Q: A helix of RuvC, the Holliday junction nuclease from Actinomycetota, carries a tyrosine beside a methionine, close to an exposed strand. What does a 77-residue minibinder need at this site?

The target sequence is: MSGHRVVGLDLSMTATGVALWDGTTVTVKLKGTGDQRLIGLRDALAYMVDGSELAVIEDMPARLQANAAKAVGFVHGTVRTLLLDLRVPYAAVSPATLKAYATGKGNADKTAMAIAALKRAGLEFGDDNECDAWWLRMAGLDWLGRPEFSLPAAQRDRLIKATWPVPKGNPS

The starting binder is: KTYTFKNPPPGIDISLPPQKPDLNEEDKKKLIGSMEFLRDLLIAYSYKKVEDKKEREKKIKEIKENTKKMIEDVRSQ

Computed backbone of the complex, before any changes:
Amino acid sequence: MSGHRVVGLDLSMTATGVALWDGTTVTVKLKGTGDQRLIGLRDALAYMVDGSELAVIEDMPARLQANAAKAVGFVHGTVRTLLLDLRVPYAAVSPATLKAYATGKGNADKTAMAIAALKRAGLEFGDDNECDAWWLRMAGLDWLGRPEFSLPAAQRDRLIKATWPVPKGNPS
Amino acid sequence: KTYTFKNPPPGIDISLPPQKPDLNEEDKKKLIGSMEFLRDLLIAYSYKKVEDKKEREKKIKEIKENTKKMIEDVRSQ
């Protein structure tokens, strides 16, 4: 099932949402304090992302307080380095782009994201991190030409805002 | 119903989302597959994080046993 080897990642220092290759979502909670959590996150995610055709991460918010920006930056740097080491192609999708893709509105709240998933796929999640990870995976599948459900063309077109890696294989 | 891995390896806790009460057979198969995948992940993680061999083997045995019980519970529904 190489066409389904897409993983969605909603990154966080404490509770990362992951949408696995079969669409199942999980929450990875890291225990402890400080930068040791980065190693734990890297090691847990390595198993989940290794061999993926594409990983889709939610990019950092455009505006963060300085302390929050540091923590988010450490997490994203750790995960991007892991993906590069494993040679897993990835795209970073902004929160606004993901919301516009899922709902048609770039400022949608987490309730609207969950309602869109329920409407389109009949799914509920344990938290909004899992919901966002799932939508990231759906966006990745759609970009690869394998959407699991229909969305309006205007919503699908929003994916062009992200920078997508070239497909693995021979250049044409 | 919510399934969680009891006594996870140090530094990590992984949870599945709450499950609807009336799982069909396709949903049960998918859930069981997810449990098996997470079992294998936690085993691999234990090799990296539990340095003492005897303690590691005990943790791996616990992970397998807990997973088996969860799978049996899903199949009994």

A: Every structure and outcome here is a computational prediction, and none comes from an assay. The starting binder pairs a strand with the target's strand and lays a helix across target Tyr47 and Met48. Each mutation is made in the best design so far and judged against it.

Q: How does tryptophan in place of binder Ile12 alter the predicted interaction?

A: Ile12, on the binder's strand, rests against target Val28. The predicted interaction is greatly diminished. No reliable pose emerges, possibly because the double ring is too bulky to fit beside the paired strands.

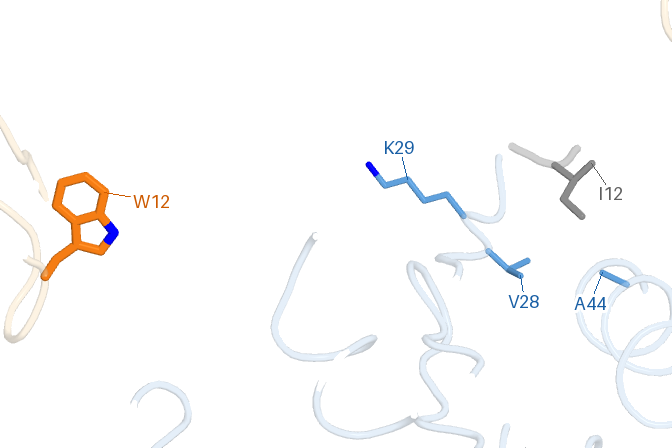
Tryptophan (orange) in place of binder Ile12 (gray), overlaid on the earlier pose, with target Val28, Lys29 and Ala44 (blue). Dashes in these pictures mark polar contacts in a single prediction; the text counts only contacts that most of the models share.

Q: Would leucine in place of binder Phe37 be expected to bind less well?

A: This helix residue touches target Leu20, Tyr47 and Met48. Yes, less well, by prediction. The pose becomes uncertain; leucine probably covers less of this hydrophobic patch than the ring does.

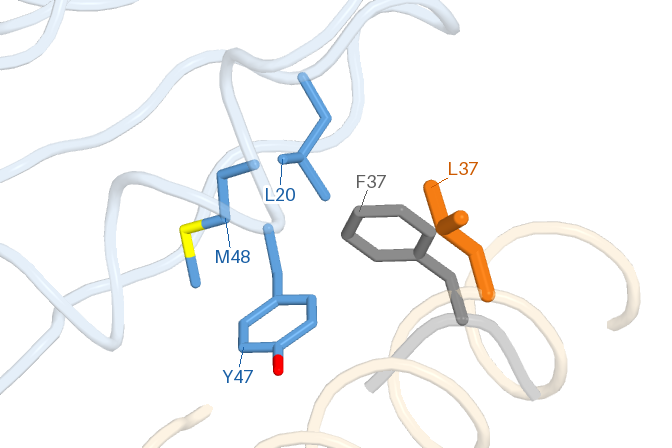
Leucine in place of binder Phe37, with target Leu20, Tyr47 and Met48.

Q: Does glutamate in place of binder Gly11 weaken or strengthen predicted binding?

A: This loop glycine hydrogen-bonds with target Lys31, backbone to backbone. Predicted binding weakens sharply, with no dependable pose. The loop may need glycine's small size or backbone freedom.

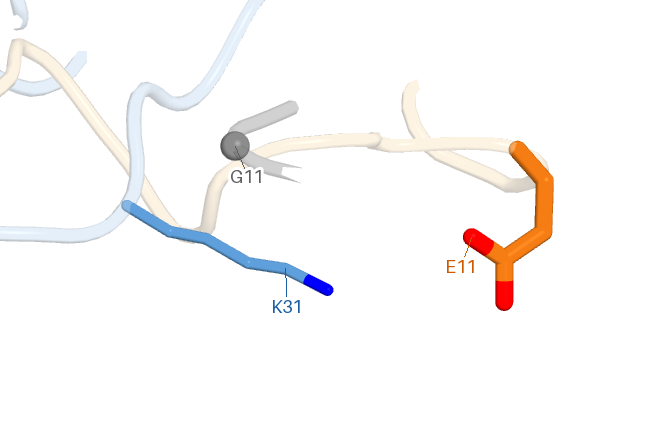
Glutamate in place of binder Gly11, overlaid on the earlier pose, with target Lys31.

Q: Is computed binding lower or higher with arginine in place of binder Tyr45?

A: From the binder's helix, Tyr45 meets target Gly40, Asp43 and Ala44. Computed binding is much lower, and the placement is unclear. Arginine could in principle pair with Asp43, but the broad ring seems to matter more.

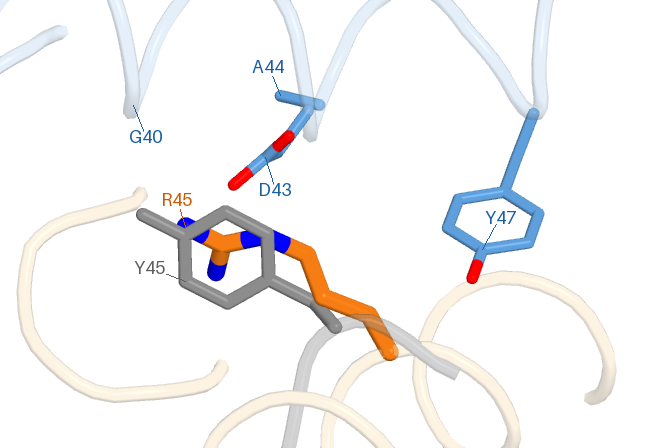
Arginine in place of binder Tyr45, with target Gly40, Asp43, Ala44 and Tyr47.

Q: Is proline in place of binder Asp13 worth it?

A: This strand residue makes a backbone hydrogen bond with target Lys29 and leans on Lys31. Probably not; binding is predicted to fall steeply. No clear pose results. Proline lacks an amide hydrogen and restricts the backbone, which likely disrupts strand pairing.

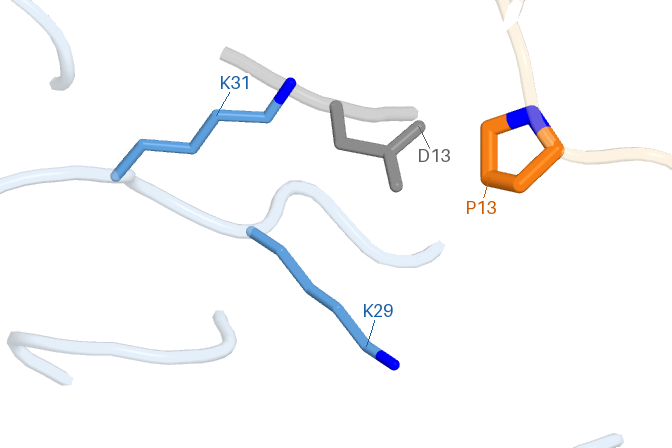
Proline in place of binder Asp13, overlaid on the earlier pose, with target Lys29 and Lys31.

Q: What is the impact of tyrosine in place of binder Leu38?

A: Leu38 reaches from the helix to target Val26. Modelled binding strength decreases greatly. The complex is poorly defined, perhaps because a large ring with a polar tip crowds this nonpolar spot.

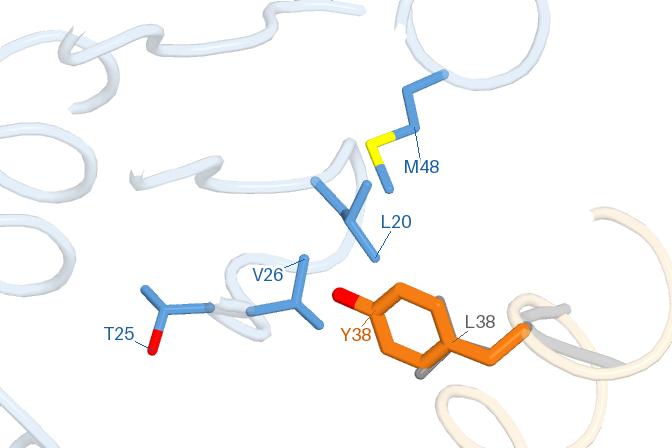
Tyrosine in place of binder Leu38, overlaid on the earlier pose, with target Leu20, Thr25, Val26 and Met48.

Q: How does tyrosine in place of binder Ile12 alter things?

A: The strand's isoleucine lies against target Val28. The predicted interaction is greatly diminished, and the pose is unreliable. Together with tryptophan, this suggests that large aromatics do not fit here.

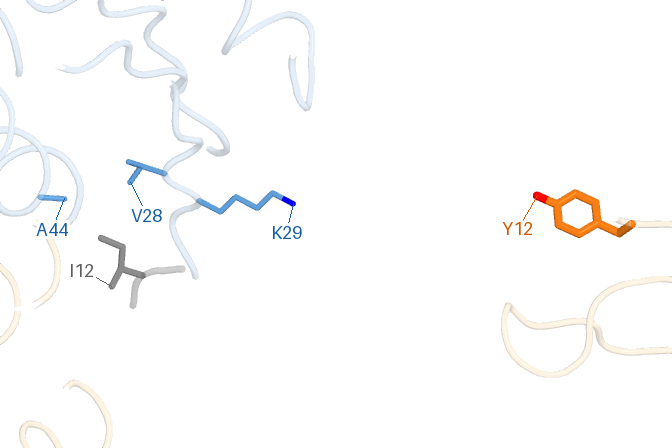
Tyrosine in place of binder Ile12, overlaid on the earlier pose, with target Val28, Lys29 and Ala44.

Q: Would alanine in place of binder Ser34 be expected to bind less well?

A: This helix serine touches target Thr24 and hydrogen-bonds to it. No, it is predicted to bind far better, and becomes the best design so far.

Alanine keeps the contact without the hydrogen bond. Binder Pro9 now reaches target Gly40, and binder Ile12 adds target Leu30 and Gly40. Binder Ile14, Tyr45 and Lys48 lose their packing against target Val28, Ala44 and Asp43, respectively. Alanine favors helices and is easier to bury than serine, which may let the binder settle better.

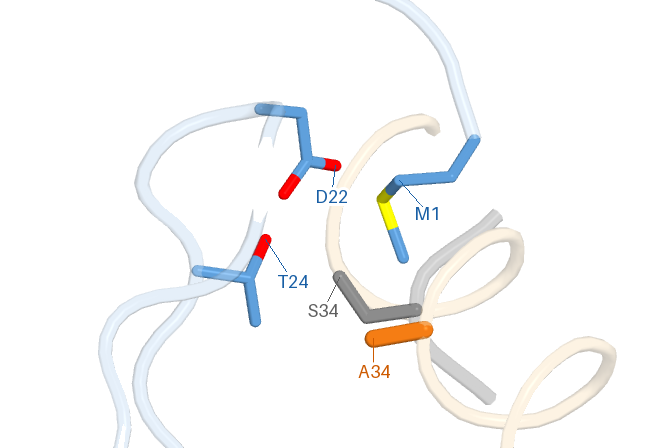
Alanine in place of binder Ser34, with target Met1, Asp22 and Thr24.

Q: With Ala34 carried forward, does glycine in place of binder Leu41 weaken or strengthen predicted binding?

A: This helix leucine contacts target Ala44, Tyr47 and Met48. Predicted binding strengthens, and the mutation is kept.

Glycine only grazes Tyr47, but binder Pro9 gains target Asp43 and Ala44, and binder Ile14 gains target Met48. Binder Pro18 leaves target Gly126, and the binder's own Ala44 leaves target Tyr47. Removing bulk may let the loop and strand approach the target's helix, outweighing glycine's usual cost to helix stability.

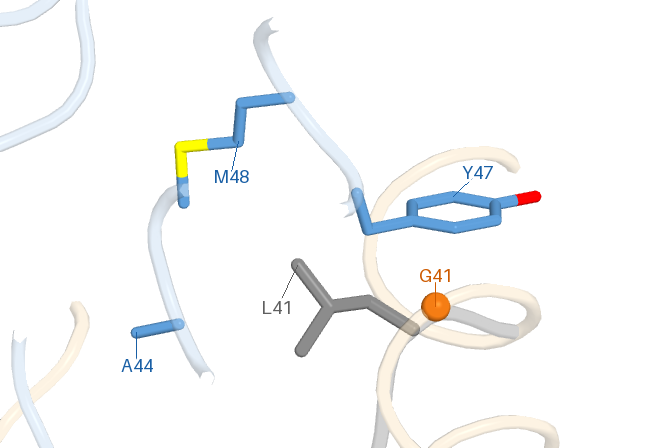
Glycine in place of binder Leu41, with target Ala44, Tyr47 and Met48.

Q: Is computed binding lower or higher with glutamate in place of binder Asp13?

A: In the best design so far, Asp13 bonds to the backbone of target Lys29 and forms a salt bridge with Lys31. Neither; computed binding is essentially the same, so aspartate stays. Glutamate loses the salt bridge but keeps the backbone bond and still touches Lys31, suggesting that strand pairing matters more than the bridge.

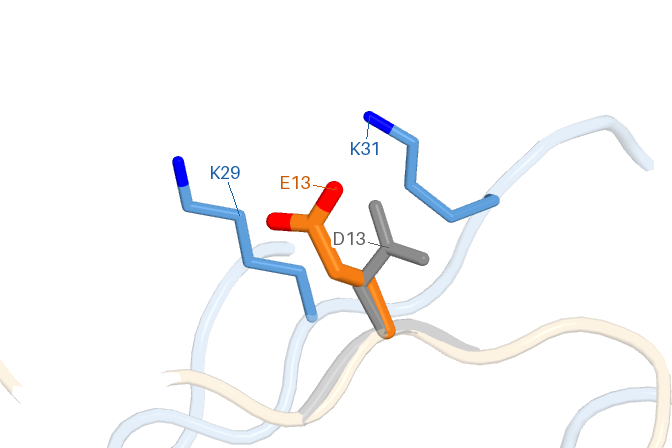
Glutamate in place of binder Asp13, with target Lys29 and Lys31.

Q: Is valine in place of binder Ile12 worth it?

A: Ile12 now sits against target Val28, Leu30 and Gly40. Probably not; a large fall in binding is predicted. Valine, one carbon smaller, keeps Val28 and Gly40 but misses Leu30. Since larger rings also fare badly, the space appears closely matched to isoleucine.

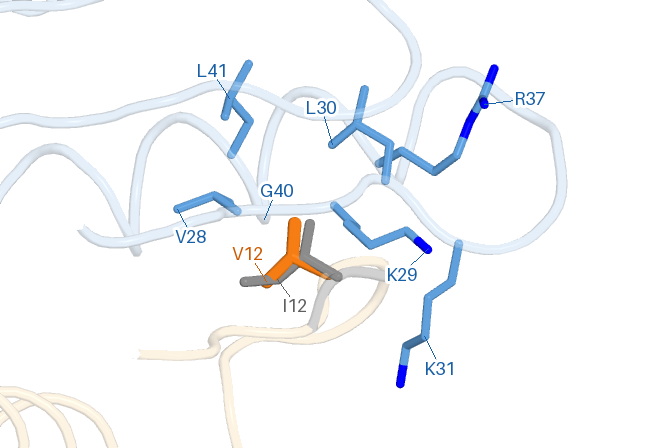
Valine in place of binder Ile12, with target residues including Val28, Leu30 and Gly40.

Q: What is the impact of alanine in place of binder Leu38?

A: The leucine now touches target Val26 and Met48. Predicted binding strength decreases sharply, without a trustworthy pose. Alanine likely leaves a gap where tyrosine is too large.

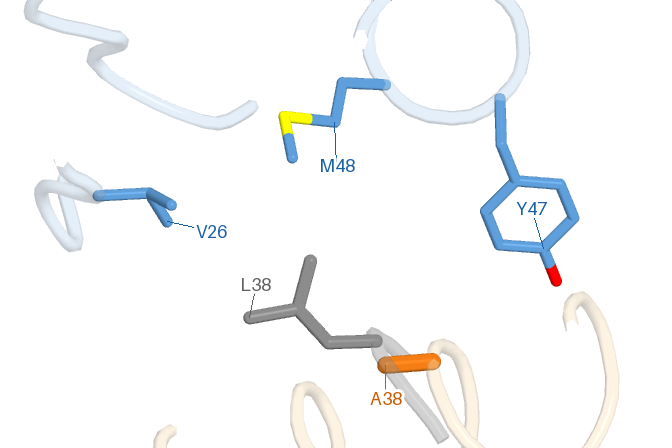
Alanine in place of binder Leu38, overlaid on the earlier pose, with target Val26, Tyr47 and Met48.

Q: How does histidine in place of binder Tyr45 alter the modelled interaction?

A: The tyrosine now rests on target Asp43. The modelled interaction is greatly diminished. Histidine still meets Asp43, and binder Leu42 gains target Tyr47. However, binder Pro9 loses target Gly40, binder Phe37 loses Tyr47, and binder Lys30 loses its hydrogen bond to target Asp22. Tyrosine may seat the helix in a way neither histidine nor arginine can.

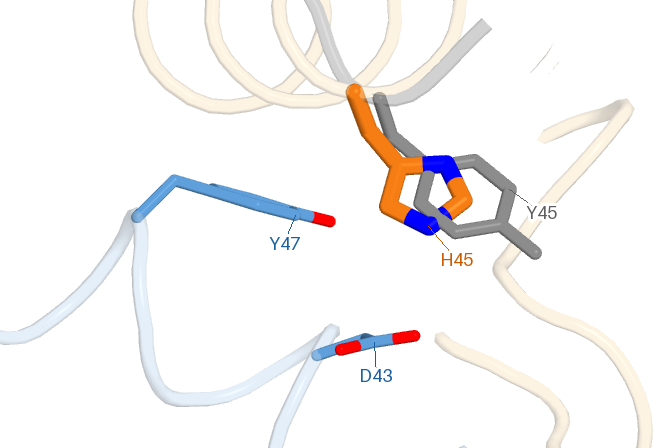
Histidine in place of binder Tyr45, with target Asp43 and Tyr47.

Q: Would valine in place of binder Ile14 be expected to bind less well?

A: Ile14 extends from the strand to target Met48. Yes, far less well, by prediction. The pose is uncertain, but valine may be too short to reach the methionine.

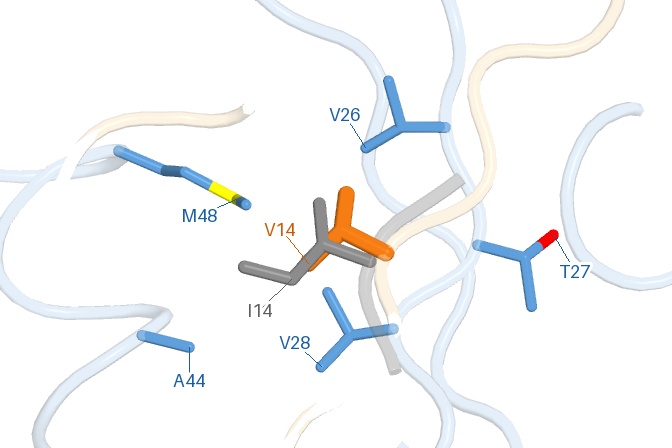
Valine in place of binder Ile14, with target residues including Val28, Ala44 and Met48.

Q: Does aspartate in place of binder Gly11 weaken or strengthen predicted binding?

A: The glycine has its backbone hydrogen bond with target Lys31. Predicted binding weakens greatly. That bond survives, but the binder shifts and its Pro9 loses target Gly40, Asp43 and Ala44. As with glutamate, an acidic side chain seems hard for this loop to accommodate.

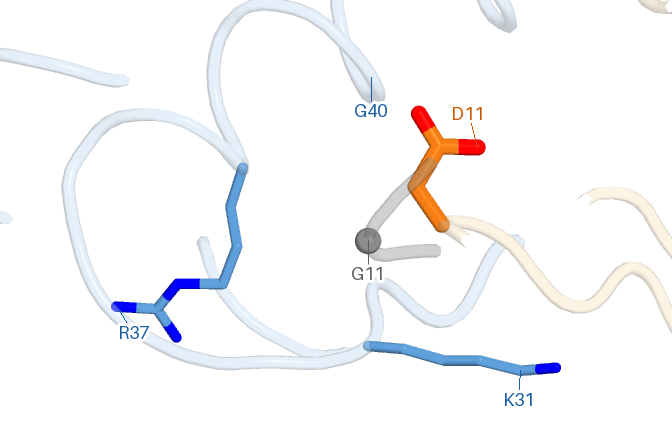
Aspartate in place of binder Gly11, with target Lys31, Arg37 and Gly40.

Q: Is computed binding lower or higher with methionine in place of binder Lys30?

A: This helix lysine lies against target Asp22 and hydrogen-bonds to its backbone. Computed binding is much lower, with no settled pose. Methionine is similarly long but lacks the charged amino group, which probably anchors the helix to this target loop.

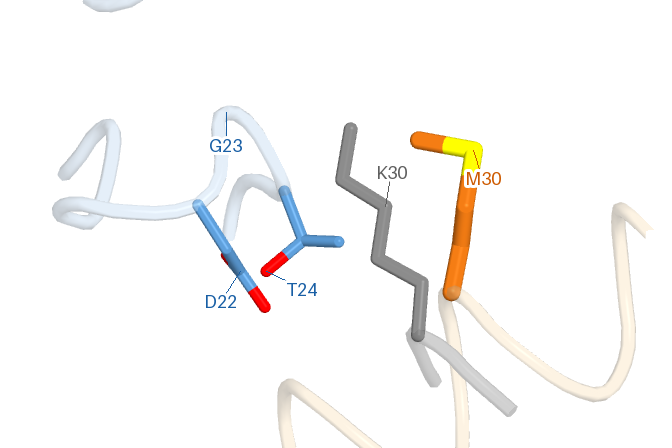
Methionine in place of binder Lys30, with target Asp22, Gly23 and Thr24.

Q: Is leucine in place of binder Lys49 worth it?

A: Lys49, on the helix, now only brushes target Asp43. Probably not; binding is predicted to drop steeply. No reliable pose emerges, and so faint a contact does not explain the loss.

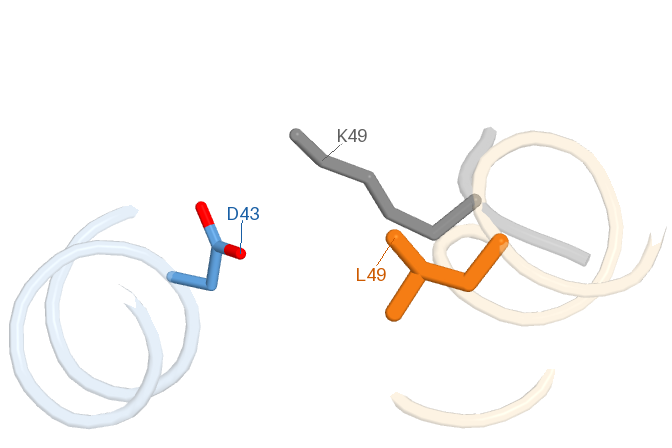
Leucine in place of binder Lys49, overlaid on the earlier pose, with target Asp43.

Q: What is the impact of serine in place of binder Pro17?

A: This loop proline touches target Glu130. Predicted binding strength increases, and the mutation is kept. Serine itself only skims target Thr25 and Gly126, but binder Gln19 gains a hydrogen bond to Thr25. A more flexible loop may let the glutamine reach it.

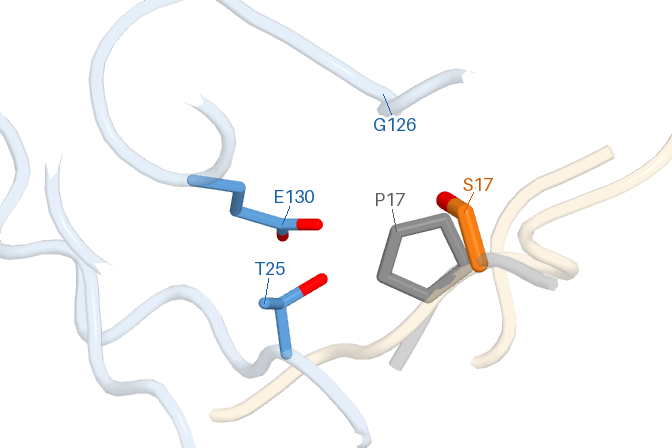
Serine in place of binder Pro17, with target Thr25, Gly126 and Glu130.

Q: Which design is best overall?

A: The one with alanine in place of Ser34, glycine in place of Leu41 and serine in place of Pro17. It is predicted to bind far better than the start, with a confidently modelled interface.

Its sequence is: KTYTFKNPPPGIDISLSPQKPDLNEEDKKKLIGAMEFLRDGLIAYSYKKVEDKKEREKKIKEIKENTKKMIEDVRSQ

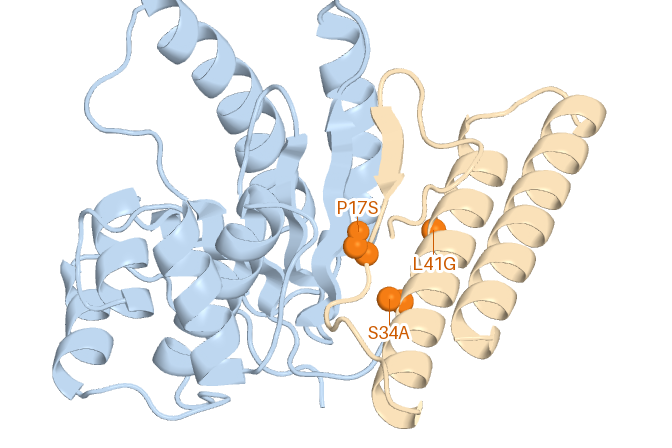
The whole final complex, with the target pale blue, the binder pale orange and the side chains that differ from the start as orange spheres.

Q: What does this target want from a binder?

A: The predictions favor backbone pairing of binder residues 11, 13 and 15 with target Lys31, Lys29 and Thr27. They prefer glycine to acidic residues at 11, and accept aspartate or glutamate at 13 but not proline. Isoleucine suits both 12 and 14; valine falls short at either, and large aromatics fare badly at 12.

On the binder's helix, they favor Phe37 against the patch around target Tyr47 and Met48, and the medium-sized Leu38 against target Val26 and Met48. On either side, they favor binder Lys30 bonding to target Asp22 and binder Tyr45 resting on target Asp43. Lysine is also preferred to leucine at 49, for unclear reasons.

Elsewhere in the binder, the predictions favor small residues: alanine at 34, glycine at 41 and serine at 17. Each comes with new contacts made by other residues, so a side chain that touches the target may still be worth replacing if the rest of the binder then fits better.